How does a binder grip a surface that is both acidic and oily? The target here, an ATP-binding protein from Opitutaceae, offers a site where carboxylates and exposed backbone sit beside hydrophobic side chains, so a partner must supply hydrogen bonds and nonpolar cover within a small area. Our binder is a nanobody. Every structure and outcome below is computed, and none has been tested by experiment.

The target sequence: MNGVPLQLHEAILGQTGSGKSHLAKHKASHLKASGIGVLVLHMDIEPWPLACHSWQTDDPAEFLRMFWAARNCACFMELADAEVDKYDLGFHRCFTKGRHFGHRCFFVSQRAAQVHPAIRENCTSLALFSVQADPAKLWSKEFNDPVLLKAASLPPHCFYYKTNRYTPARLLKLSA

The starting nanobody: EVQLVESGGGLVQAGGSLRLSCVASGIISSKSNMAWYRQPPGNERDWVATIGEGRAAYADSVKGRFTVSRDNAKNTLYLQMNSLEPEDTATYYCWDQKRNIWGQGTLVTVSS

Predicted complex (target, then binder):
Amino acid sequence: MNGVPLQLHEAILGQTGSGKSHLAKHKASHLKASGIGVLVLHMDIEPWPLACHSWQTDDPAEFLRMFWAARNCACFMELADAEVDKYDLGFHRCFTKGRHFGHRCFFVSQRAAQVHPAIRENCTSLALFSVQADPAKLWSKEFNDPVLLKAASLPPHCFYYKTNRYTPARLLKLSA
Amino acid sequence: EVQLVESGGGLVQAGGSLRLSCVASGIISSKSNMAWYRQPPGNERDWVATIGEGRAAYADSVKGRFTVSRDNAKNTLYLQMNSLEPEDTATYYCWDQKRNIWGQGTLVTVSS
């Protein structure tokens, strides 16, 4: 496992209020503290805390411009549902081509069933919070792990985590 | 090369009001968020308020006392600050979230 080249990209998925954004911000803050540049696309009204990023925009076009101009960054994409459909052609290329720029991409979404197939296929790790049964089934099939079906029954702040497609999902809980 | 310049800071007694302005050298996007932050002396920069398309949000400490607004024709962001308290003493910065650029700040001092 450790000797196999892994795609570095991750999906962080769950219903509103599940904890997905908290996990994303936690990962971003740790990456920034380790000296990695952190780029954030966040389209909601309250910005991510300054400790969680090196650069943040609410504009998809500006994010993509910075994404392709930068190198070796952790890149978090948290889109509004309507904007995901509007910009999907540009964002899937972040996941298919971003590693040539040294980027590690994180897709953060409450629309787990509607993640573009190219994004889904290029994620090697997964944090799956509470979702409905159909999204749970989709991601269970994508990662070939029937434990993920149980995401349909998760309470808030609990998630199944896969560090890669070969390691069994682990049940984890965000600390309070 | 959009630049942001804040103005309107000064000395004011507790209970008073001030209106801050942030003028951009280029067009402020009406569809992206513009924000006010503040940095109290010796402390980290804190979020105050954000205005986006058709909505605004505020930090709990200023809710009900501060109002963010903008005039897109003038490329200007405003912060109306009422019922000022000594804890509101800080350098106030505007931030263009689309371009990730900051102004140089304007100092507000609220005396007891």
């Amino acid at each position: 496992m450790n000797g196999v080249p892994l795609q570095l990209h991750e999906a962080i998925l769950g219903q509103t209020g599940s904890g997905k954004s908290h996990l994303a911000k936690h990962k971003a803050s740790h990456l920034k503290a380790s000296g990695i540049g952190v780029l954030v696309l966040h389209m909601d009204i309250e910005p991510w805390p300054l400790a969680c990023h090196s650069w943040q925009t609410d504009d998809p076009a500006e994010f993509l411009r910075m994404f392709w101009a930068a190198r070796n960054c952790a890149c978090f994409m948290e889109l509004a549902d309507a904007e995901v459909d509007k910009y999907d052609l540009g964002f899937h290329r972040c996941f298919t081509k971003g590693r040539h720029f040294g980027h590690r991409c994180f897709f953060v979404s409450q629309r787990a069933a509607q993640v573009h197939p190219a994004i889904r296929e290029n994620c090697t790790s997964l944090a799956l919070f509470s979702v409905q049964a159909d999204p749970a089934k989709l991601w269970s099939k994508e990662f070939n792990d029937p434990v993920l079906l149980k995401a349909a029954s998760l309470p808030p702040h609990c998630f199944y985590y896969k560090t890669n497609r070969y390691t069994p999902a682990r049940l984890l809980k965000l600390s309070a | 090369e959009v630049q942001l310049v804040e103005s309107g800071g000064g000395l004011v007694q507790a209970g008073g009001s001030l209106r801050l302005s942030c003028v951009a050298s280029g067009i402020i996007s009406s569809k992206s968020n513009m924000a006010w932050y503040r940095q109290p002396p010796g402390n980290e920069r804190d979020w105050v308020a954000t205005i986006g398309e058709g909505r605004a949000a505020y930090a709990d400490s200023v809710k009900g006392r501060f109002t963010v607004s903008r005039d897109n024709a003038k490329n200007t962001l405003y912060l109306q600050m009422n019922s000022l308290e000594p804890e509101d003493t800080a350098t106030y910065y505007c931030w263009d979230q689309k371009r990730n650029i900051w102004g140089q700040g304007t100092l507000v001092t609220v005396s007891s």

Numbering runs sequentially along each chain, without an antibody scheme. On the target, loops present D44, I45, E46, P47, D58 and D59, a strand runs from W55 to T57, and L50 and E62 lie in helices. Each round modifies the incumbent, the best design so far, and substitutions always refer to the binder.

Would you keep or drop the variant with K98Y and N100H, both in CDR3?

Prediction: Drop it; binding suffers. The binder's K98 makes a backbone hydrogen bond to target T57 and lies against the acidic D59 and E62, whereas tyrosine only grazes E62. Histidine at 100 keeps the contact with target W55, adds a hydrogen bond to it and reaches Q56, but the binder's N33 loses several contacts with target D44 and D58. These losses plausibly outweigh the gains.

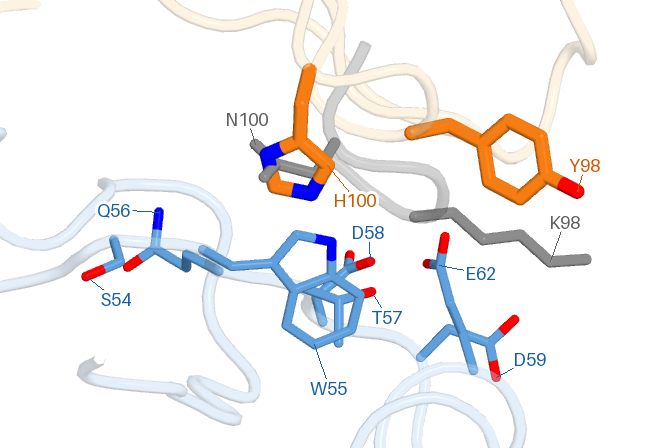
K98Y and N100H near target W55, Q56, T57, D59 and E62, with old side chains gray, new ones orange and target residues blue. Throughout, dashed lines are the polar contacts of just the one model drawn; the text counts only contacts that most of the models share.

Can I51Y, in CDR2, be regarded as beneficial for engaging the target?

Prediction: No, it is strongly detrimental. Either side chain only brushes target I45. Elsewhere, the binder's K98 gains a salt bridge to target E62, while its N33 loses the same contacts as in the previous round. The bulky ring may disturb the binder's own packing, though the contacts do not explain so large a drop.

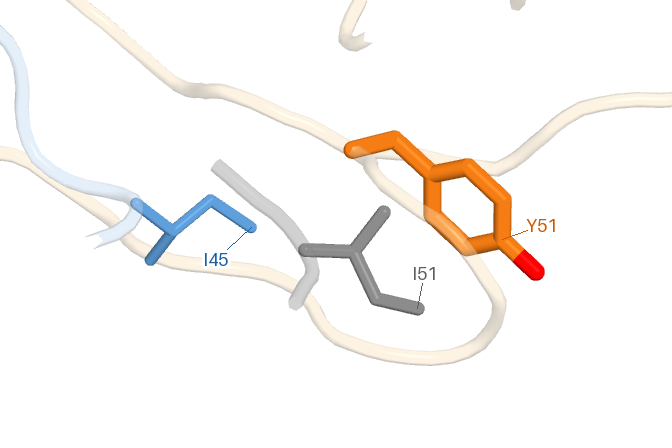
I51Y beside target I45.

If Q97R is made in CDR3, does binding suffer?

Prediction: No, it holds about steady. Glutamine hydrogen-bonds to the target backbone at H42 and T57. Arginine reaches the backbone of H42, D44 and I45, rests on P47 and forms a salt bridge with D58. However, the T57 bond goes, the binder's N33 loses two backbone hydrogen bonds, and its R55 loses a salt bridge to target D44. The new interactions seem merely to replace old ones, and the starting design remains the incumbent.

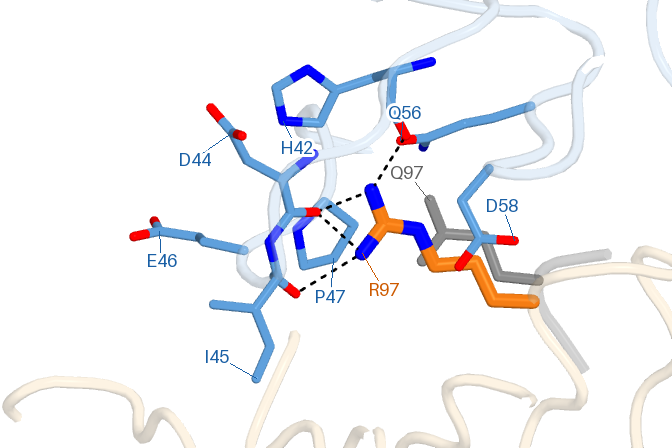
Q97R among target H42, D44, I45, P47 and D58.

After S32Y in CDR1 and T50Y in CDR2, how well does this nanobody bind?

Prediction: Probably far less well than before. The binder's S32 hardly meets target D58, but its T50 both rests on target I45 and hydrogen-bonds to that residue's backbone. The variant has no reliable placement on the target. A tyrosine may be too large for the threonine's niche, although either substitution could be responsible.

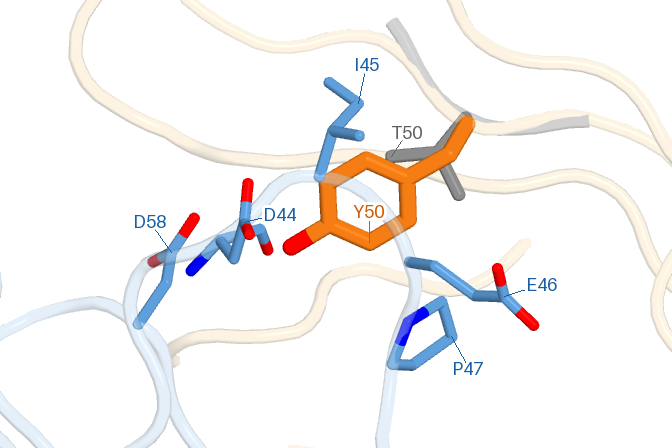
T50Y near target D44, I45, E46 and P47, with the variant laid onto the earlier design's pose.

Does I28D, in CDR1, leave binding increased, decreased or unchanged?

Prediction: Increased, so this variant becomes the incumbent. Neither residue at 28 makes a lasting contact with the target. The binder's Q97 gains a hydrogen bond to the backbone of target D44, while its N33 loses the backbone bonds with D44 and D58 and its W95 leaves target Q56. That exchange does not explain the gain; perhaps aspartate suits the loop or its solvent exposure better.

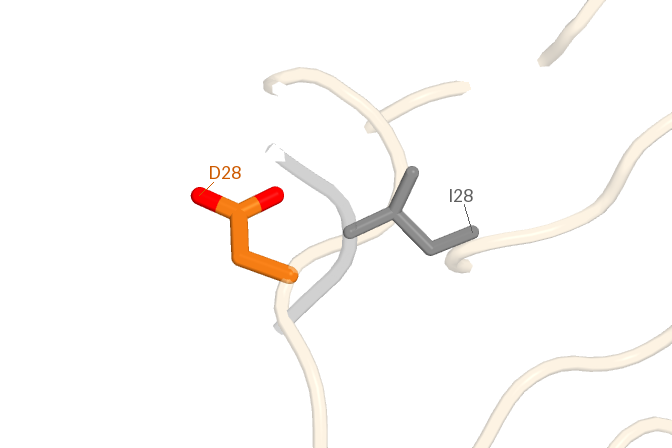
I28D, with no target residue close enough to be drawn.

Would you keep or drop N33Y, in CDR1?

Prediction: Drop it; binding suffers badly. In the incumbent, the binder's N33 hydrogen-bonds to target D58, and with tyrosine no dependable pose emerges. This substitution stands alone, so the position itself matters. A compact amide probably serves the carboxylate at a distance that a long aromatic side chain cannot match.

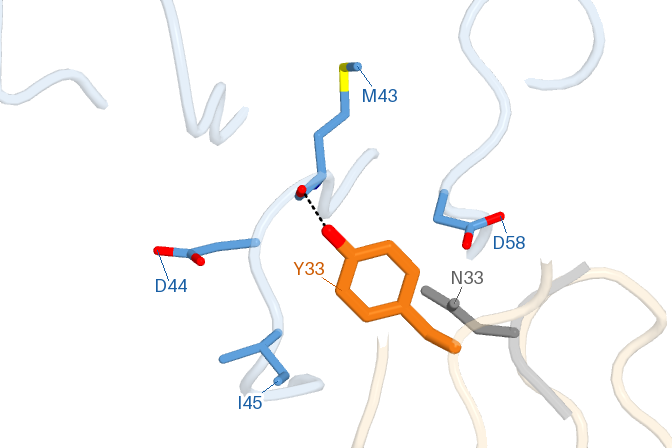
N33Y near target M43, D44, I45 and D58.

Can G52S with R55T, both in CDR2, be regarded as beneficial?

Prediction: No, the pair is highly detrimental. The binder's G52 only skims target I45, but its R55 lies along I45 and forms a salt bridge with D44. The variant finds no convincing pose. Threonine lacks arginine's reach and charge, a likely cost, though replacing glycine could also strain the loop.

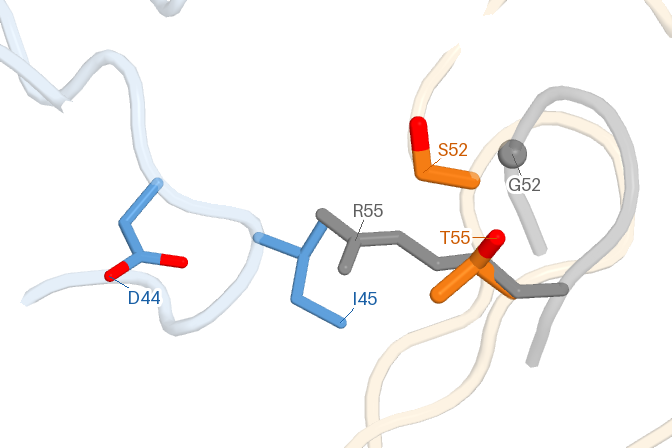
G52S and R55T near target D44 and I45.

If A57E in CDR2 and N100E in CDR3 are made, does binding suffer?

Prediction: Yes, severely. The binder's A57 sits against target I45 and its N100 against target W55; with two glutamates, the placement becomes uncertain. Putting charges beside those hydrophobic side chains, on an already acidic surface, is plausibly costly, but we cannot apportion the blame.

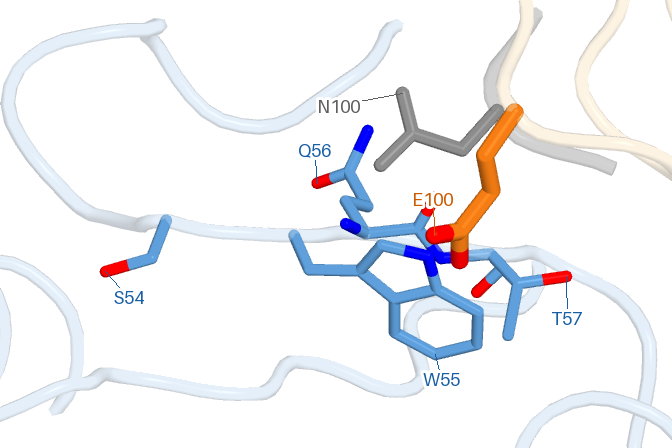
N100E near target S54, W55, Q56 and T57, with the variant superposed on the earlier design's pose.

After Q97E and R99T, both in CDR3, how well does the nanobody bind?

Prediction: Probably much less well. The binder's Q97 hydrogen-bonds to the backbone of target D44 and lies against D58, while its R99 has no stable contact. No trustworthy pose remains. Glutamate has nearly glutamine's shape, but gives up the amide donor and would face a carboxylate, so repulsion is a reasonable suspicion. Losing the arginine's charge may contribute.

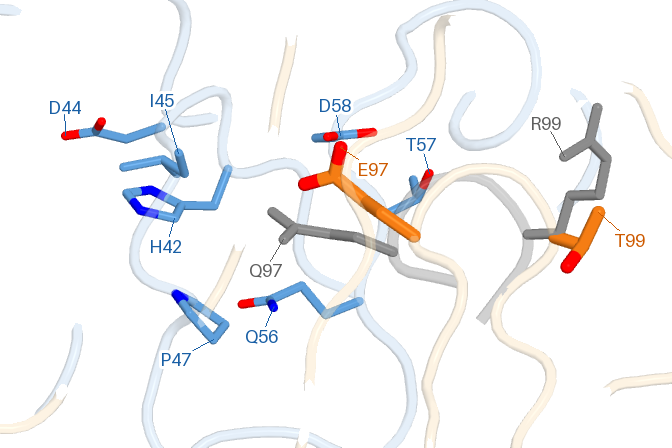
Q97E and R99T, with target H42, D44, T57 and D58 drawn and the variant laid onto the earlier design's pose.

Do N33K in CDR1 and R99T in CDR3 leave binding increased, decreased or unchanged?

Prediction: Greatly decreased. Lysine turns the hydrogen bond with target D58 into a salt bridge, bonds to the D44 backbone and touches I45, while position 99 stays out of steady contact. But the binder's T50 loses its bond to the I45 backbone, its W95 leaves target P47, and its Q97 shifts from D44 toward T57 and D58. The longer side chain may displace its neighbours, although R99T is never tested alone. A new salt bridge is no guarantee of a better design.

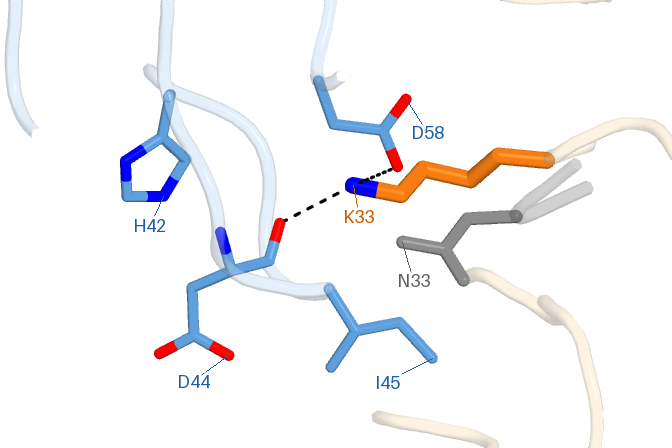
N33K among target H42, D44, I45 and D58.

Would you keep or drop R55P in CDR2 together with N100R in CDR3?

Prediction: Drop it; binding suffers heavily. The variant cannot be placed with confidence. Proline cannot reproduce the salt bridge from the binder's R55 to target D44, and it constrains the backbone, while arginine may be too long for the asparagine's place against target W55. Either could account for the loss.

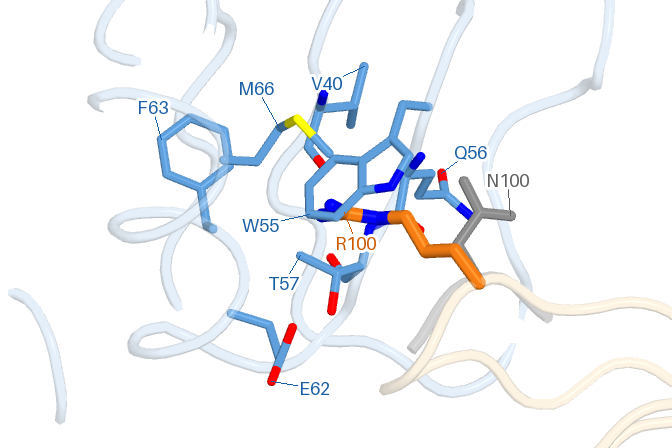
N100R near target W55, Q56, T57 and E62, with the variant overlaid on the earlier design's pose.

Can T50L with A56V, both in CDR2, be regarded as beneficial?

Prediction: No, it is very detrimental. The binder's T50 hydrogen-bonds to the backbone of target I45, and its A56 only just reaches that residue. The variant yields no reliable pose. Leucine could cover an isoleucine but has no hydroxyl for its backbone. Both replacements tried at 50 are larger than threonine, which hints at a tight fit, though each comes with a second substitution.

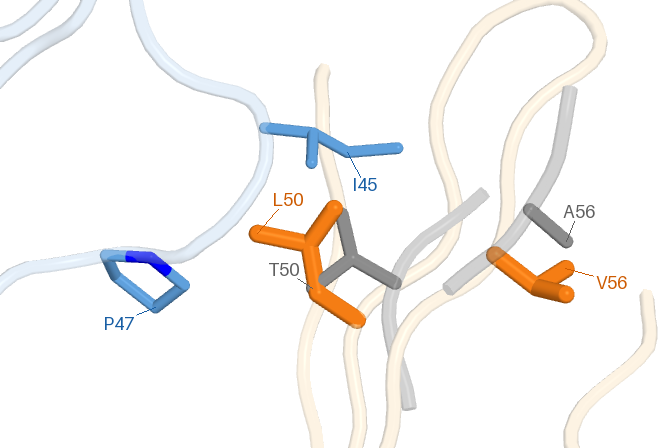
T50L and A56V near target I45 and P47.

If E53P in CDR2 and Q97M in CDR3 are made, does binding suffer?

Prediction: No, it improves, and both substitutions enter the incumbent. Methionine gives up glutamine's bond to the backbone of target D44, but rests on P47 as well as D58 and bonds through its own backbone to T57. The binder's W95 also regains target Q56. Position 53 has no steady contact before or after. Nonpolar cover for P47 may help, as may a stiffer, less acidic CDR2; the credit cannot be divided.

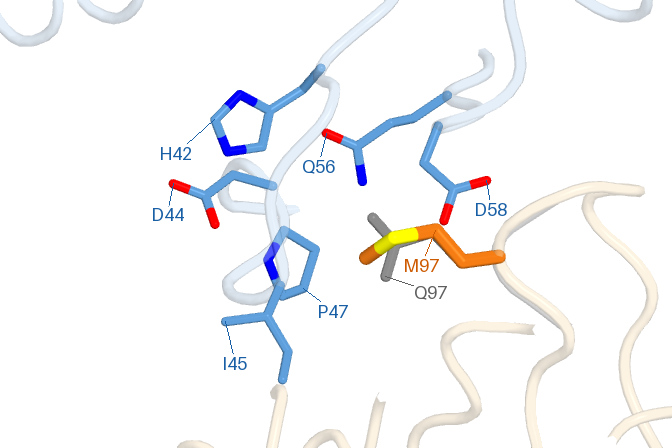
Q97M among target D44, P47, Q56 and D58.

After K98S and N100S, both in CDR3, how well does the nanobody bind?

Prediction: Probably less well than before. In the incumbent, the binder's K98 makes backbone bonds to target T57 and D58 and lies against D59 and E62, while its N100 rests on target W55 and bonds to the Q56 backbone. The variant adopts a different pose, where the serines merely graze target G35 and K32. The original side chains probably help hold CDR3 along the strand.

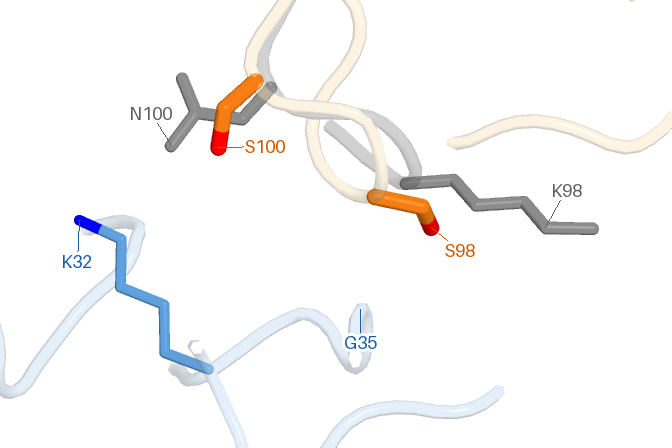
K98S and N100S near target K32 and G35, with the old binder laid onto the new pose.

Do I51L in CDR2 and W95H in CDR3 leave binding increased, decreased or unchanged?

Prediction: Increased, and both are carried forward. Leucine, like isoleucine, only brushes target I45. Histidine gives up tryptophan's contacts with target P47 and Q56, while the binder's M97 trades its packing on target D58 for a backbone-to-backbone hydrogen bond with it. A smaller ring may let CDR3 settle into that pairing, but neither substitution is isolated.

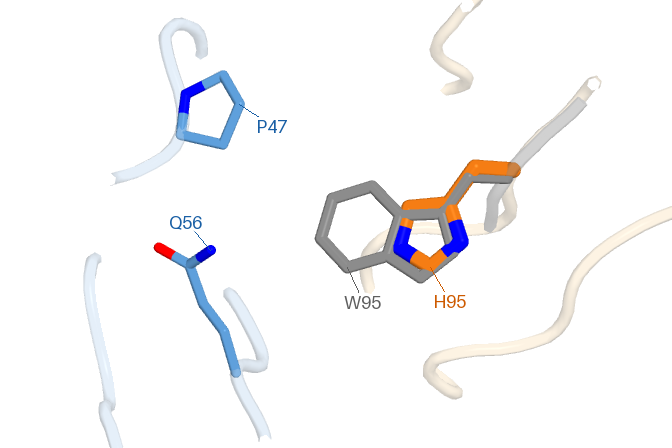
W95H near target P47 and Q56.

This incumbent is the best design overall. It carries I28D, I51L, E53P, W95H and Q97M, has a confidently modelled interface, and is predicted to bind far better than the starting nanobody.

The final sequence: EVQLVESGGGLVQAGGSLRLSCVASGIDSSKSNMAWYRQPPGNERDWVATLGPGRAAYADSVKGRFTVSRDNAKNTLYLQMNSLEPEDTATYYCHDMKRNIWGQGTLVTVSS

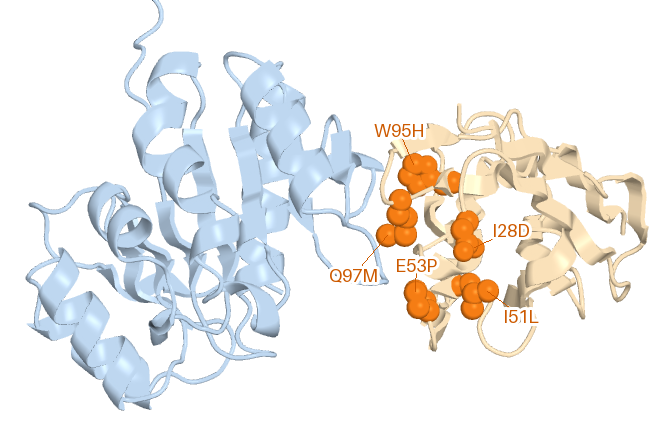
The whole final complex, with the target pale blue, the binder pale orange and side chains that differ from the start as orange spheres.

What, then, does this target want? The predictions favor a compact hydrogen-bonding residue at binder position 33 for target D58. Around target I45, they favor a small hydroxyl side chain at binder 50, alanine at 57, and an arginine at 55 that also reaches target D44. In CDR3, they favor methionine at 97 against target P47, lysine at 98 beside target D59 and E62, and asparagine at 100 against target W55, with backbone hydrogen bonds to target T57 and D58. The binder's framework residues Y37, R45 and W102 cover target L50, and its W47 covers target E46 and P47, though none of these four is varied.

The predictions disfavor tyrosine at binder 33 or 51. More tentatively, since the evidence comes from paired substitutions, they argue against enlarging 50, removing the arginine at 55 or the lysine at 98, and bringing glutamate to 57, 97 or 100. They favor preserving this close fit over simply adding contacts or salt bridges, and leave room for gains at positions that hardly touch the target.